# Designing an antibody Fv against a HicB-like antitoxin

The binder covers a patch of β-strands, an adjoining helix and nearby loops on a HicB-like antitoxin domain-containing protein from Bacteroidales. This surface mixes aromatic and charged side chains, including basic residues along the helix.

Target sequence: MGTISIIIERADDGTYGAYAENVPGIYGMGRTAAEVKQSIRDAIDTVKESLDTPPPAVLLGDYELAFHYATAEIYS

Starting Fv: VH: EVQLVQSGAEVKKPGASVKVSCKASGYTFTDYAYHWVRQAPGQGLEWIGGIDLLVRRTIYRRKFQGRVTMTADTSTSTVYMELSSLRSEDTAVYYCARDSEFTLLYWGQGTLVTVSS VL: DVQVTQSPSSLSASVGDRVTITCRSSQSITGSSSKIYTSWYLHKPGKAPQLLIYETSKRLSGVPDRFSGSGSGTDFTLTISSLQPEDFATYYCMQEDLGYYTFGQGTKVEIK

This is the structural model for those sequences.
Amino acid sequence: MGTISIIIERADDGTYGAYAENVPGIYGMGRTAAEVKQSIRDAIDTVKESLDTPPPAVLLGDYELAFHYATAEIYS
Amino acid sequence: EVQLVQSGAEVKKPGASVKVSCKASGYTFTDYAYHWVRQAPGQGLEWIGGIDLLVRRTIYRRKFQGRVTMTADTSTSTVYMELSSLRSEDTAVYYCARDSEFTLLYWGQGTLVTVSS
Amino acid sequence: DVQVTQSPSSLSASVGDRVTITCRSSQSITGSSSKIYTSWYLHKPGKAPQLLIYETSKRLSGVPDRFSGSGSGTDFTLTISSLQPEDFATYYCMQEDLGYYTFGQGTKVEIK
Repeated sequence: MGTISIIIERADDGTYGAYAENVPGIYGMGRTAAEVKQSIRDAIDTVKESLDTPPPAVLLGDYELAFHYATAEIYS
Repeated sequence: EVQLVQSGAEVKKPGASVKVSCKASGYTFTDYAYHWVRQAPGQGLEWIGGIDLLVRRTIYRRKFQGRVTMTADTSTSTVYMELSSLRSEDTAVYYCARDSEFTLLYWGQGTLVTVSS
Repeated sequence: DVQVTQSPSSLSASVGDRVTITCRSSQSITGSSSKIYTSWYLHKPGKAPQLLIYETSKRLSGVPDRFSGSGSGTDFTLTISSLQPEDFATYYCMQEDLGYYTFGQGTKVEIK
């Protein structure tokens, strides 16, 4: 089982962006953390469903998403 | 298969410290955050804090700030929780759990810590 | 800190009963209650807590379909549509806000 590691960052205007740290080309954004998580799932689905480019190997088997908040400003 | 196996029961005197371990297996240890939750007799579940190994960050519940330290050893895939200046009200079962999409899906079996004179 | 209040604190029920447990958030660290994630756990003495519902309404694979979750804003609900003998336990909601986790006080479901 592989892991897709997602970093969520809060922008200065309070919106959220995210990217897969270990899978190139996976990005998400939203007004809330919940929206950005869904955006990430949609981006993964798009990459998996592409007819022109085979998906990265981790997406071909069983995988799990791991979400992480970026450092410092959120917790302290 | 994801597993979290905790160290055995501890008996401590007031003022001492306890360090509980939680050994992970079945996945890439450093990709996740780990949380500690306790339950005192007759009480509900209480979150103590968490350690995120990917982004290298800890956060503690305010009431434990200054008494709790969470660490990890990547060579043994083990997270630790150390609680100092123990009091009788710290008697509880202590659980580790691995974060999964901001929920606690995988739990250790629990470690009873008894603080008595 | 966020305060999470469950209701009721305990209840007595019979096999086959419909059970409803509510969970209410008093405030959020982020200041937005409309985006609080709520999850629900079952806990029996001597065993680790078990996740039932995540992201408010998503049932974990392998959890019987008699369990359902719902809610929005600050009010969330776990429903057991037809209580079974193995469902007598204490139930907890938990809310996550930017990596800070808060459990409700618990609801003990007892056999009548």

Structures here are modeled, so every effect on binding is a prediction rather than a measurement. Numbering runs sequentially along each chain, without an antibody numbering scheme. Binder residues carry VH or VL, and residues with no chain label belong to the target. Each mutant is compared with the parent sequence, the best design up to that point.

## VH R57E and VH F102G

VH R57E with VH F102G is expected to lower affinity sharply. In the parent sequence, VH Arg57 hydrogen-bonds to the backbone of Tyr69 and Thr71, while VH Phe102 rests against Ile8, Lys37, Phe67 and Tyr69. The mutant cannot be placed reliably, so its contacts are unknown. Either the charge reversal or the loss of the ring could be responsible.

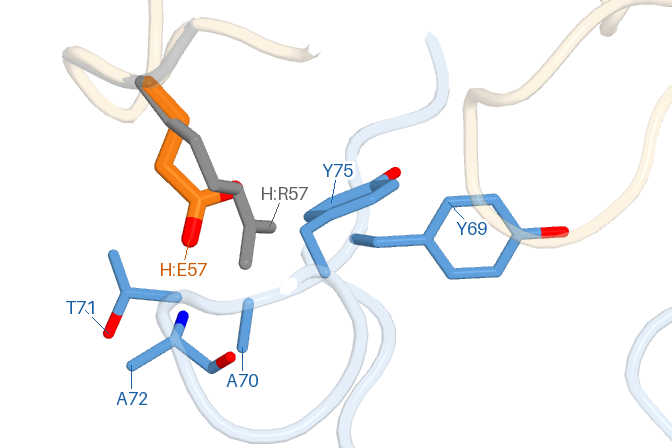
VH R57E overlaid on the parent pose near Tyr69 and Thr71, with the old side chain gray, the new one orange and target residues blue. Throughout, dashed lines are the polar contacts of just the one model drawn; the text follows the consensus of the predictions, so the two can differ.

## VH R98H and VH E101S

Under VH R98H and VH E101S, the interface is predicted to become much weaker. In CDR-H3 of the parent sequence, VH Arg98 forms a salt bridge with Glu64, as VH Glu101 does with Arg41. Largely neutral replacements would presumably forfeit this pairing, although the mutant's pose is too uncertain to show it.

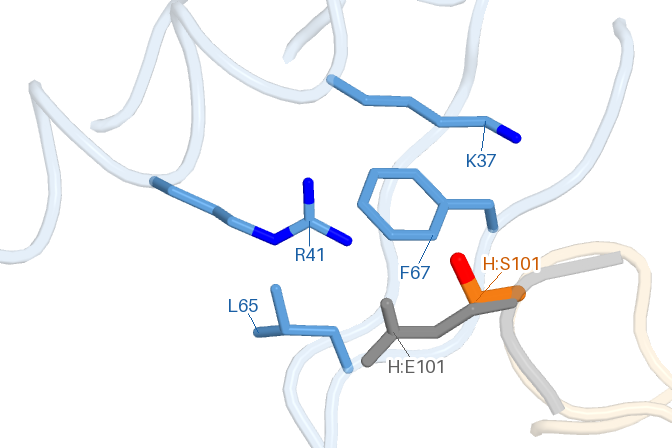
VH E101S overlaid on the parent pose beside Lys37, Arg41, Leu65 and Phe67.

## VH E101S and VL Y37W

For the mutant with VH E101S and VL Y37W, we'd expect weaker binding than the parent sequence's. VH Ser101 still touches Phe67 and gains hydrogen bonding to the Leu65 backbone, but the Arg41 salt bridge is gone. VL Trp37 keeps the tyrosine's contact with Lys37 and loses Ala34. The added hydrogen bonding apparently cannot offset these losses.

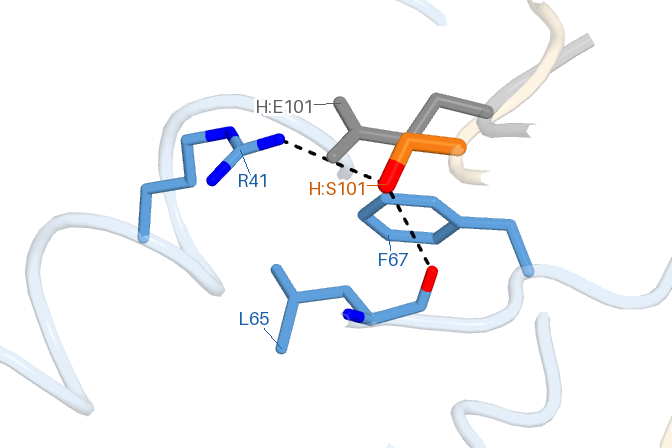
VH E101S beside Arg41, Leu65 and Phe67.

## VH D52Y and VH R57Y

With VH D52Y and VH R57Y, predicted affinity worsens greatly. The mutations replace the aspartate that hydrogen-bonds to His68 and the arginine that reaches the neighboring target backbone. Two bulky rings may be hard to accommodate in CDR-H2, but there is no dependable pose to confirm this.

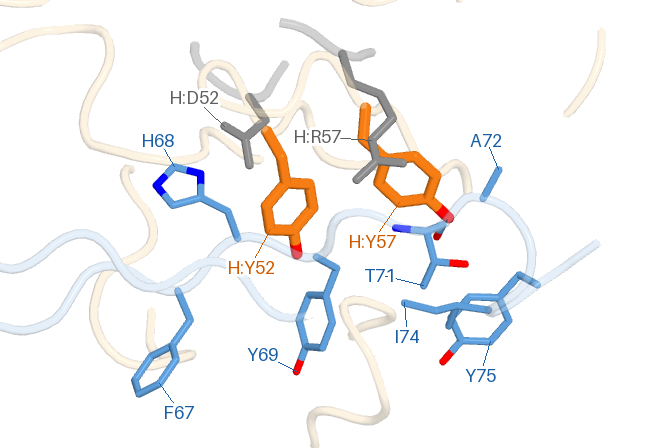
VH R57Y and VH D52Y near His68, Tyr69 and Thr71.

## VH F102L and VL K35I

The computed effect of VH F102L with VL K35I on binding is favorable, and both enter the parent sequence. VH Leu102 gives up the phenylalanine's packing, VL Ile35 loses the lysine's contact with Thr32, and neither touches the target consistently. Elsewhere, VH Glu101 gains a main-chain hydrogen bond with the Leu65 backbone, while VL Glu96 stops packing against Tyr69. These contacts do not readily explain the improvement.

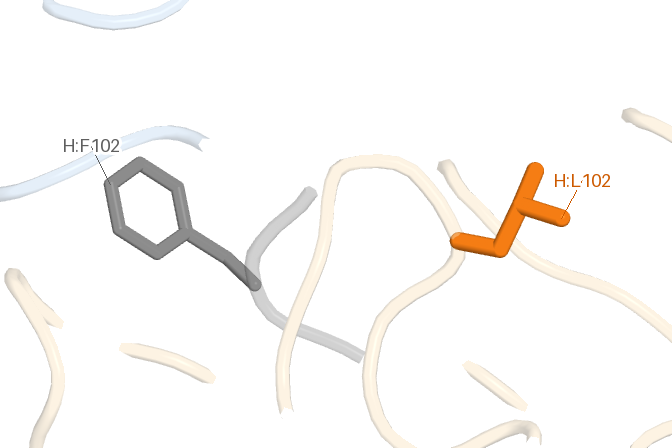
VH F102L with the earlier binder overlaid on the mutant pose, where no target residue is near enough to draw.

## VH D31S and VL D97V

With VH D31S and VL D97V included, the binder is predicted to track the parent sequence closely. VH residue 31 hydrogen-bonds to His68 through its backbone, which serine can also do. VL residue 97 only grazes Tyr75 as either aspartate or valine. Neither mutation is carried forward from this mutant.

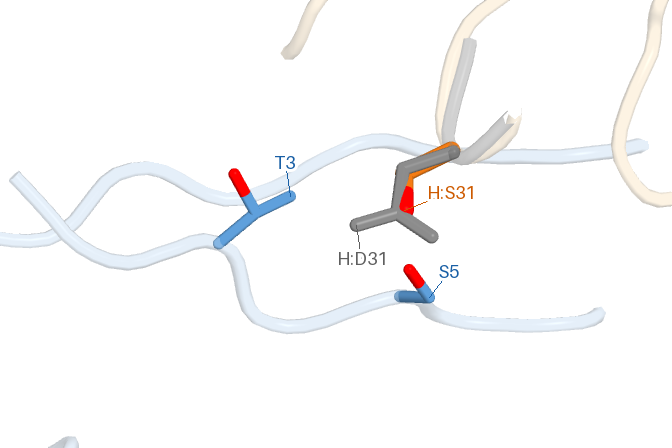
VH D31S beside Thr3 and Ser5.

## VH D31T, VH D52N and VH L54F

VH D31T, VH D52N and VH L54F together are expected to lower affinity substantially. VH Thr31 keeps the backbone bond to His68, and VH Asn52 hydrogen-bonds to that histidine but no longer packs against it. VH Phe54 adds Ser5 and Glu21 to the leucine's contacts with Ile7 and His68, while VH Val55 loses Ile7. The ring's wider reach may not compensate for a poorer fit or lost charge beside His68.

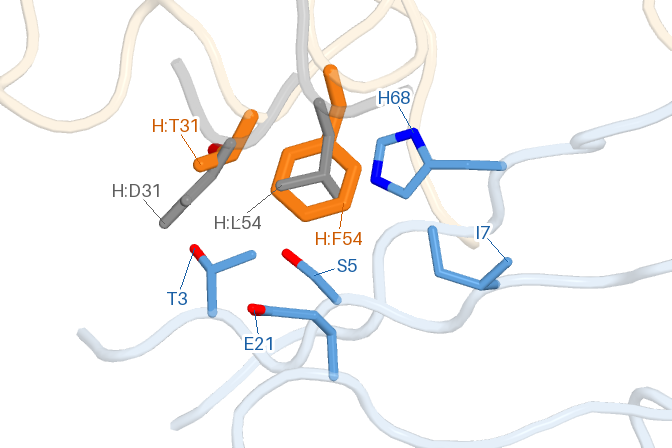
VH L54F and VH D31T near Thr3, Ser5, Ile7, Glu21 and His68.

## VH S100Y and VH E101I

Under VH S100Y and VH E101I, the modeled interface becomes far weaker. In the parent sequence, VH Ser100 only brushes Leu65 and Ala66, whereas VH Glu101 pairs with Arg41 and lies against Leu65 and Phe67. Isoleucine cannot form that salt bridge and tyrosine may crowd the strand, though no trustworthy pose emerges.

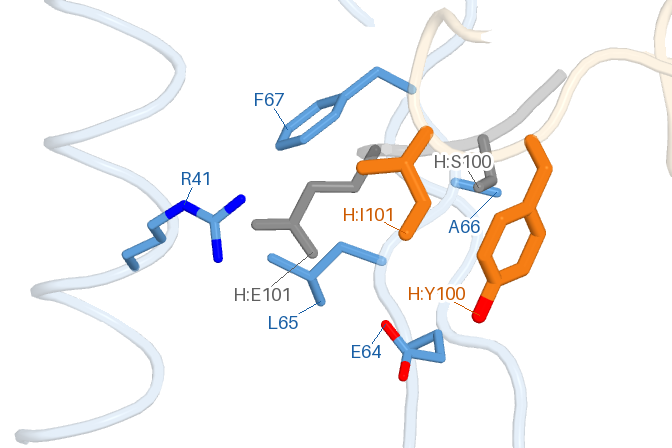
VH E101I and VH S100Y near Arg41 and the stretch from Glu64 to Phe67.

## VH D31S and VL Y37E

For the mutant with VH D31S and VL Y37E, we'd expect stronger binding than the parent sequence's, and both mutations are kept. VH Ser31 preserves the backbone bond to His68. Where VL Tyr37 leans on Ala34, VL Glu37 packs against Lys37 and forms a salt bridge with it. Charge pairing with the helix is a plausible explanation, given that VH D31S also appears in a neutral mutant, but VL Y37E is not tested alone.

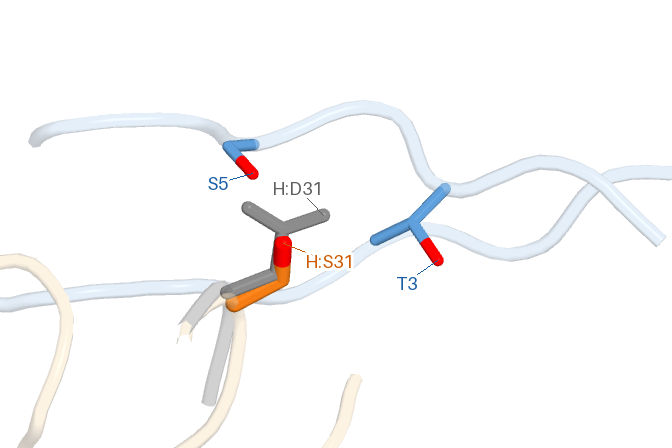
VH D31S next to Thr3 and Ser5.

## VH S100L and VL L60A

With VH S100L and VL L60A, predicted affinity worsens. VH Leu100 presses against Glu64, which the serine only skims, and VL residue 60 has no consistent target contact before or after. VH Leu102 gains packing with Lys37, Phe67 and Tyr69, while VH Leu54 loses Ile7. A nonpolar side chain against charged Glu64 may be costly, but the contacts leave the cause open.

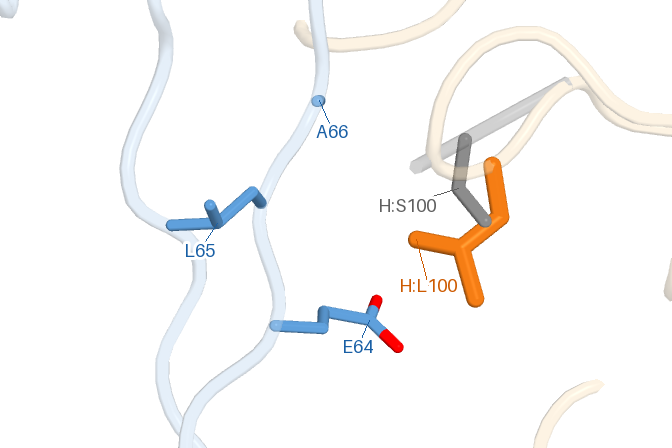
VH S100L beside Glu64, Leu65 and Ala66.

## VH E101G and VL D97A

The computed effect of VH E101G with VL D97A is strongly detrimental. VH Gly101 hydrogen-bonds through its backbone to Leu65 and Arg41, but lacks the glutamate's salt bridge and its packing against Leu65 and Phe67. VL residue 97 makes no lasting contact in either form. The missing glutamate side chain, perhaps together with a more flexible loop, could account for the drop.

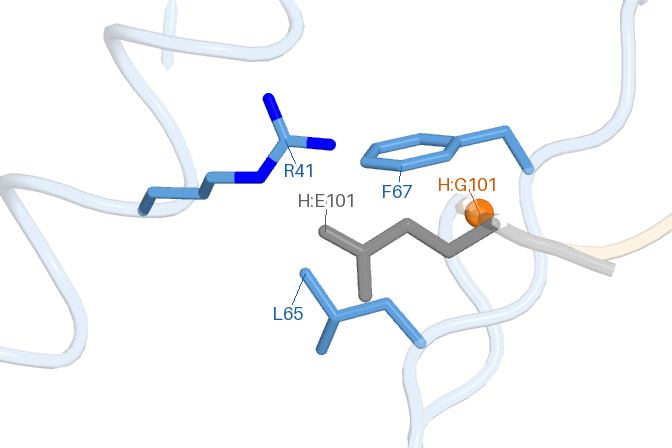
VH E101G beside Arg41, Leu65 and Phe67.

## VH A33I and VL L98E

Carrying VH A33I and VL L98E, the binder is expected to roughly match the parent sequence, which stays unchanged. VH Ile33 lightly touches Phe67 as well as the alanine's neighbor His68. VL Glu98 retains the leucine's Tyr69 contact, forms a salt bridge with Arg10, and both hydrogen-bonds to and packs against Tyr16. The cost of stripping water from the glutamate, or the loss of VH Arg57's bond to the Tyr69 backbone, may cancel those gains.

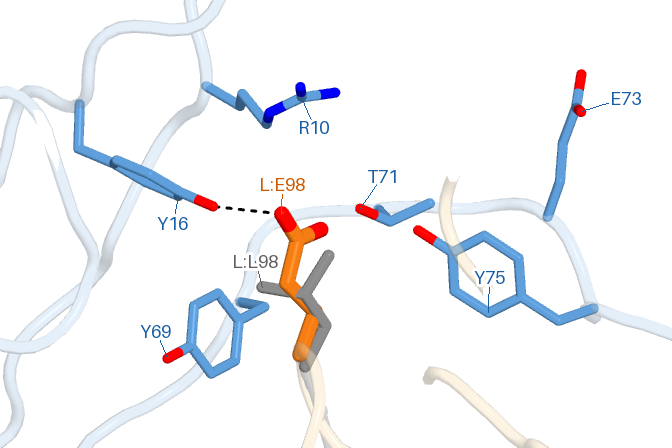
VL L98E near Arg10, Tyr16 and Tyr69.

## VH D52T, VH R57Y and VL I35Y

VH D52T, VH R57Y and VL I35Y are expected to reduce affinity greatly. VH Thr52 keeps a hydrogen bond to His68 but loses the packing. VH Tyr57 hydrogen-bonds to the backbone of Ala72 in place of Tyr69, and VL Tyr35 extends beyond Tyr16 to Arg31 and Thr32. Meanwhile, VH Val55 leaves His68 and VL Glu37 loses its Lys37 salt bridge, losses that may outweigh the new loop contacts.

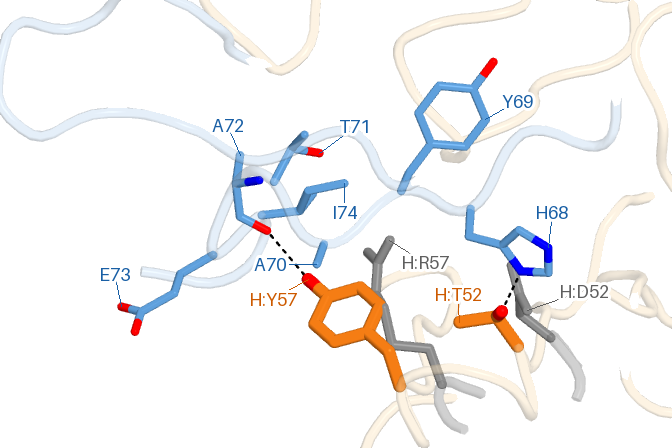
VH R57Y and VH D52T near His68, Tyr69, Ala70 and Ala72.

## VH D52E and VL I35Y

Under VH D52E and VL I35Y, the interface is predicted to become much weaker. VH Glu52 preserves the aspartate's charge, hydrogen bond and packing at His68, although VH Val55 again loses that histidine. VL residue 35 moves from Tyr16 to Thr32. The longer acid may disturb the local fit, but such modest changes do not explain so large a drop.

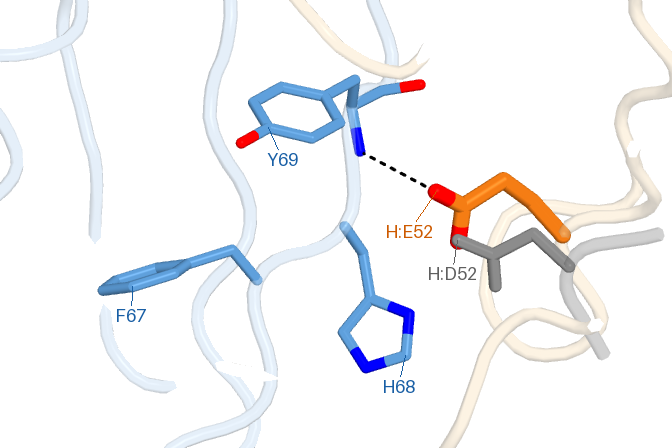
VH D52E beside Phe67, His68 and Tyr69.

## VH Y32D and VL E55R

For the mutant with VH Y32D and VL E55R, we'd expect weaker binding than the parent sequence's. VH Tyr32 hydrogen-bonds to Thr3 and Glu64 and packs against both and Ala66, whereas aspartate merely grazes His68. VL Arg55 puts a positive charge beside Arg41 in place of a salt bridge. The pose shifts, and the salt bridges from VH Glu101 to Arg41 and VL Glu37 to Lys37 also break. Lost packing and charge repulsion may both contribute.

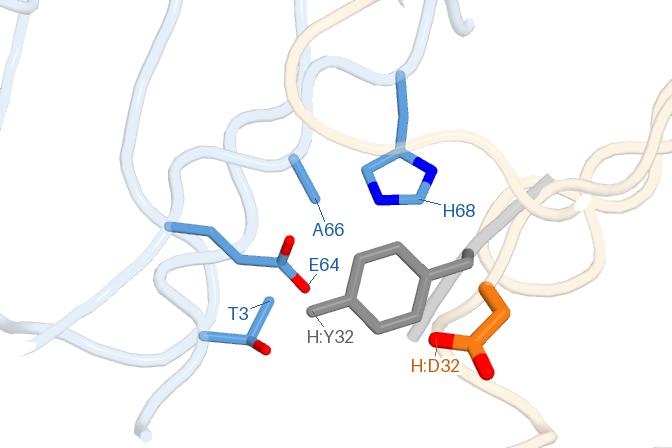
VH Y32D near Thr3, Glu64, Ala66 and His68.

## VH Y32R, VH D52A and VL D97E

With VH Y32R, VH D52A and VL D97E, modeled affinity falls steeply. VH Arg32 forms a salt bridge with Glu64 but gives up the tyrosine's hold on Thr3. VH Ala52 scarcely reaches His68 and loses the hydrogen bond, while VL residue 97 still has no stable contact. The binder shifts, and VH Glu101 loses its backbone bond with Leu65. The new charge pair seems insufficient to replace the original fit.

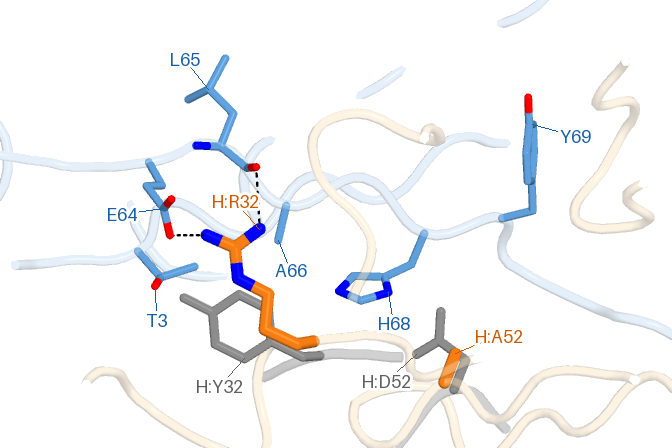
VH Y32R and VH D52A near Thr3, Glu64, Leu65 and His68.

## VH A33I, VH L102F and VL S32G

The predicted effect of VH A33I, VH L102F and VL S32G on binding is favorable, and all three are kept. Where the leucine has no steady partner, the restored VH Phe102 nestles among target residues Ile8, Ala33, Lys37, Phe67 and Tyr69. VH Ile33 brushes Phe67 and His68, and VL Gly32, like the serine, only skims Arg10.

VL Glu55 gains a salt bridge with Lys37, and the backbone bond of VH Glu101 moves from Leu65 to Lys37, although CDR-H2 loses some packing. Filling the hydrophobic patch plausibly helps. However, an earlier mutant improves while removing this same ring, so phenylalanine alone cannot take the credit.

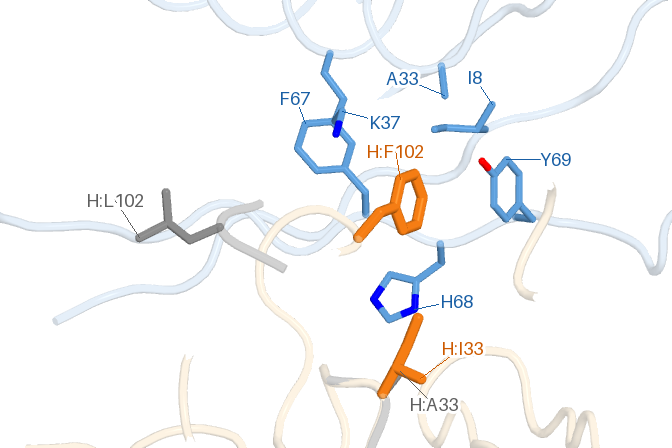
VH L102F and VH A33I near Ile8, Lys37, Phe67, His68 and Tyr69, with the earlier binder overlaid on the mutant pose.

## The resulting design

The best design carries VH D31S, VH A33I, VL S32G, VL K35I and VL Y37E, with VH Phe102 back as it begins. It is predicted to bind far better than the starting Fv, and its interface is modeled with confidence.

Final Fv: VH: EVQLVQSGAEVKKPGASVKVSCKASGYTFTSYIYHWVRQAPGQGLEWIGGIDLLVRRTIYRRKFQGRVTMTADTSTSTVYMELSSLRSEDTAVYYCARDSEFTLLYWGQGTLVTVSS VL: DVQVTQSPSSLSASVGDRVTITCRSSQSITGGSSIIETSWYLHKPGKAPQLLIYETSKRLSGVPDRFSGSGSGTDFTLTISSLQPEDFATYYCMQEDLGYYTFGQGTKVEIK

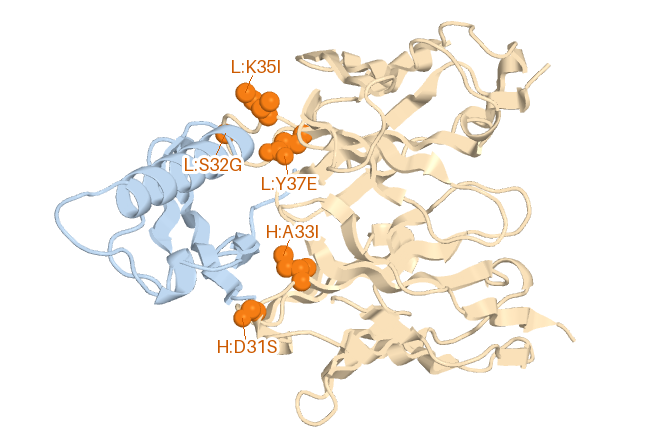
The whole final complex, with the target pale blue, the binder pale orange and side chains that differ from the start as orange spheres.

## What this target wants from a binder

Because every mutant combines mutations, preferences at single positions are inferences. Facing the basic helix, the predictions favor acidic side chains: VH Glu101 pairs with Arg41, VL Glu37 with Lys37, and VL Glu55 with both.

Along the strands, they favor VH Tyr32 against Thr3 and Glu64, positive VH Arg98 opposite Glu64, and the short acid VH Asp52 at His68, with VH Arg57 beside the following loop. VH residue 102 suits a hydrophobic side chain: leucine and phenylalanine both appear in improved designs, with phenylalanine packing more extensively. VH residue 31 bonds through its backbone and accepts aspartate or serine.

The predictions argue against replacing VH Tyr32, VH Asp52 or VH Glu101, since every mutant that does so fares worse, even with a conservative substitution. They also discourage bulk at VH residue 100 and positive charge at VL residue 55. Extra contacts at the edge of the site are not expected to compensate for disturbing the helix salt bridges or the fit around His68.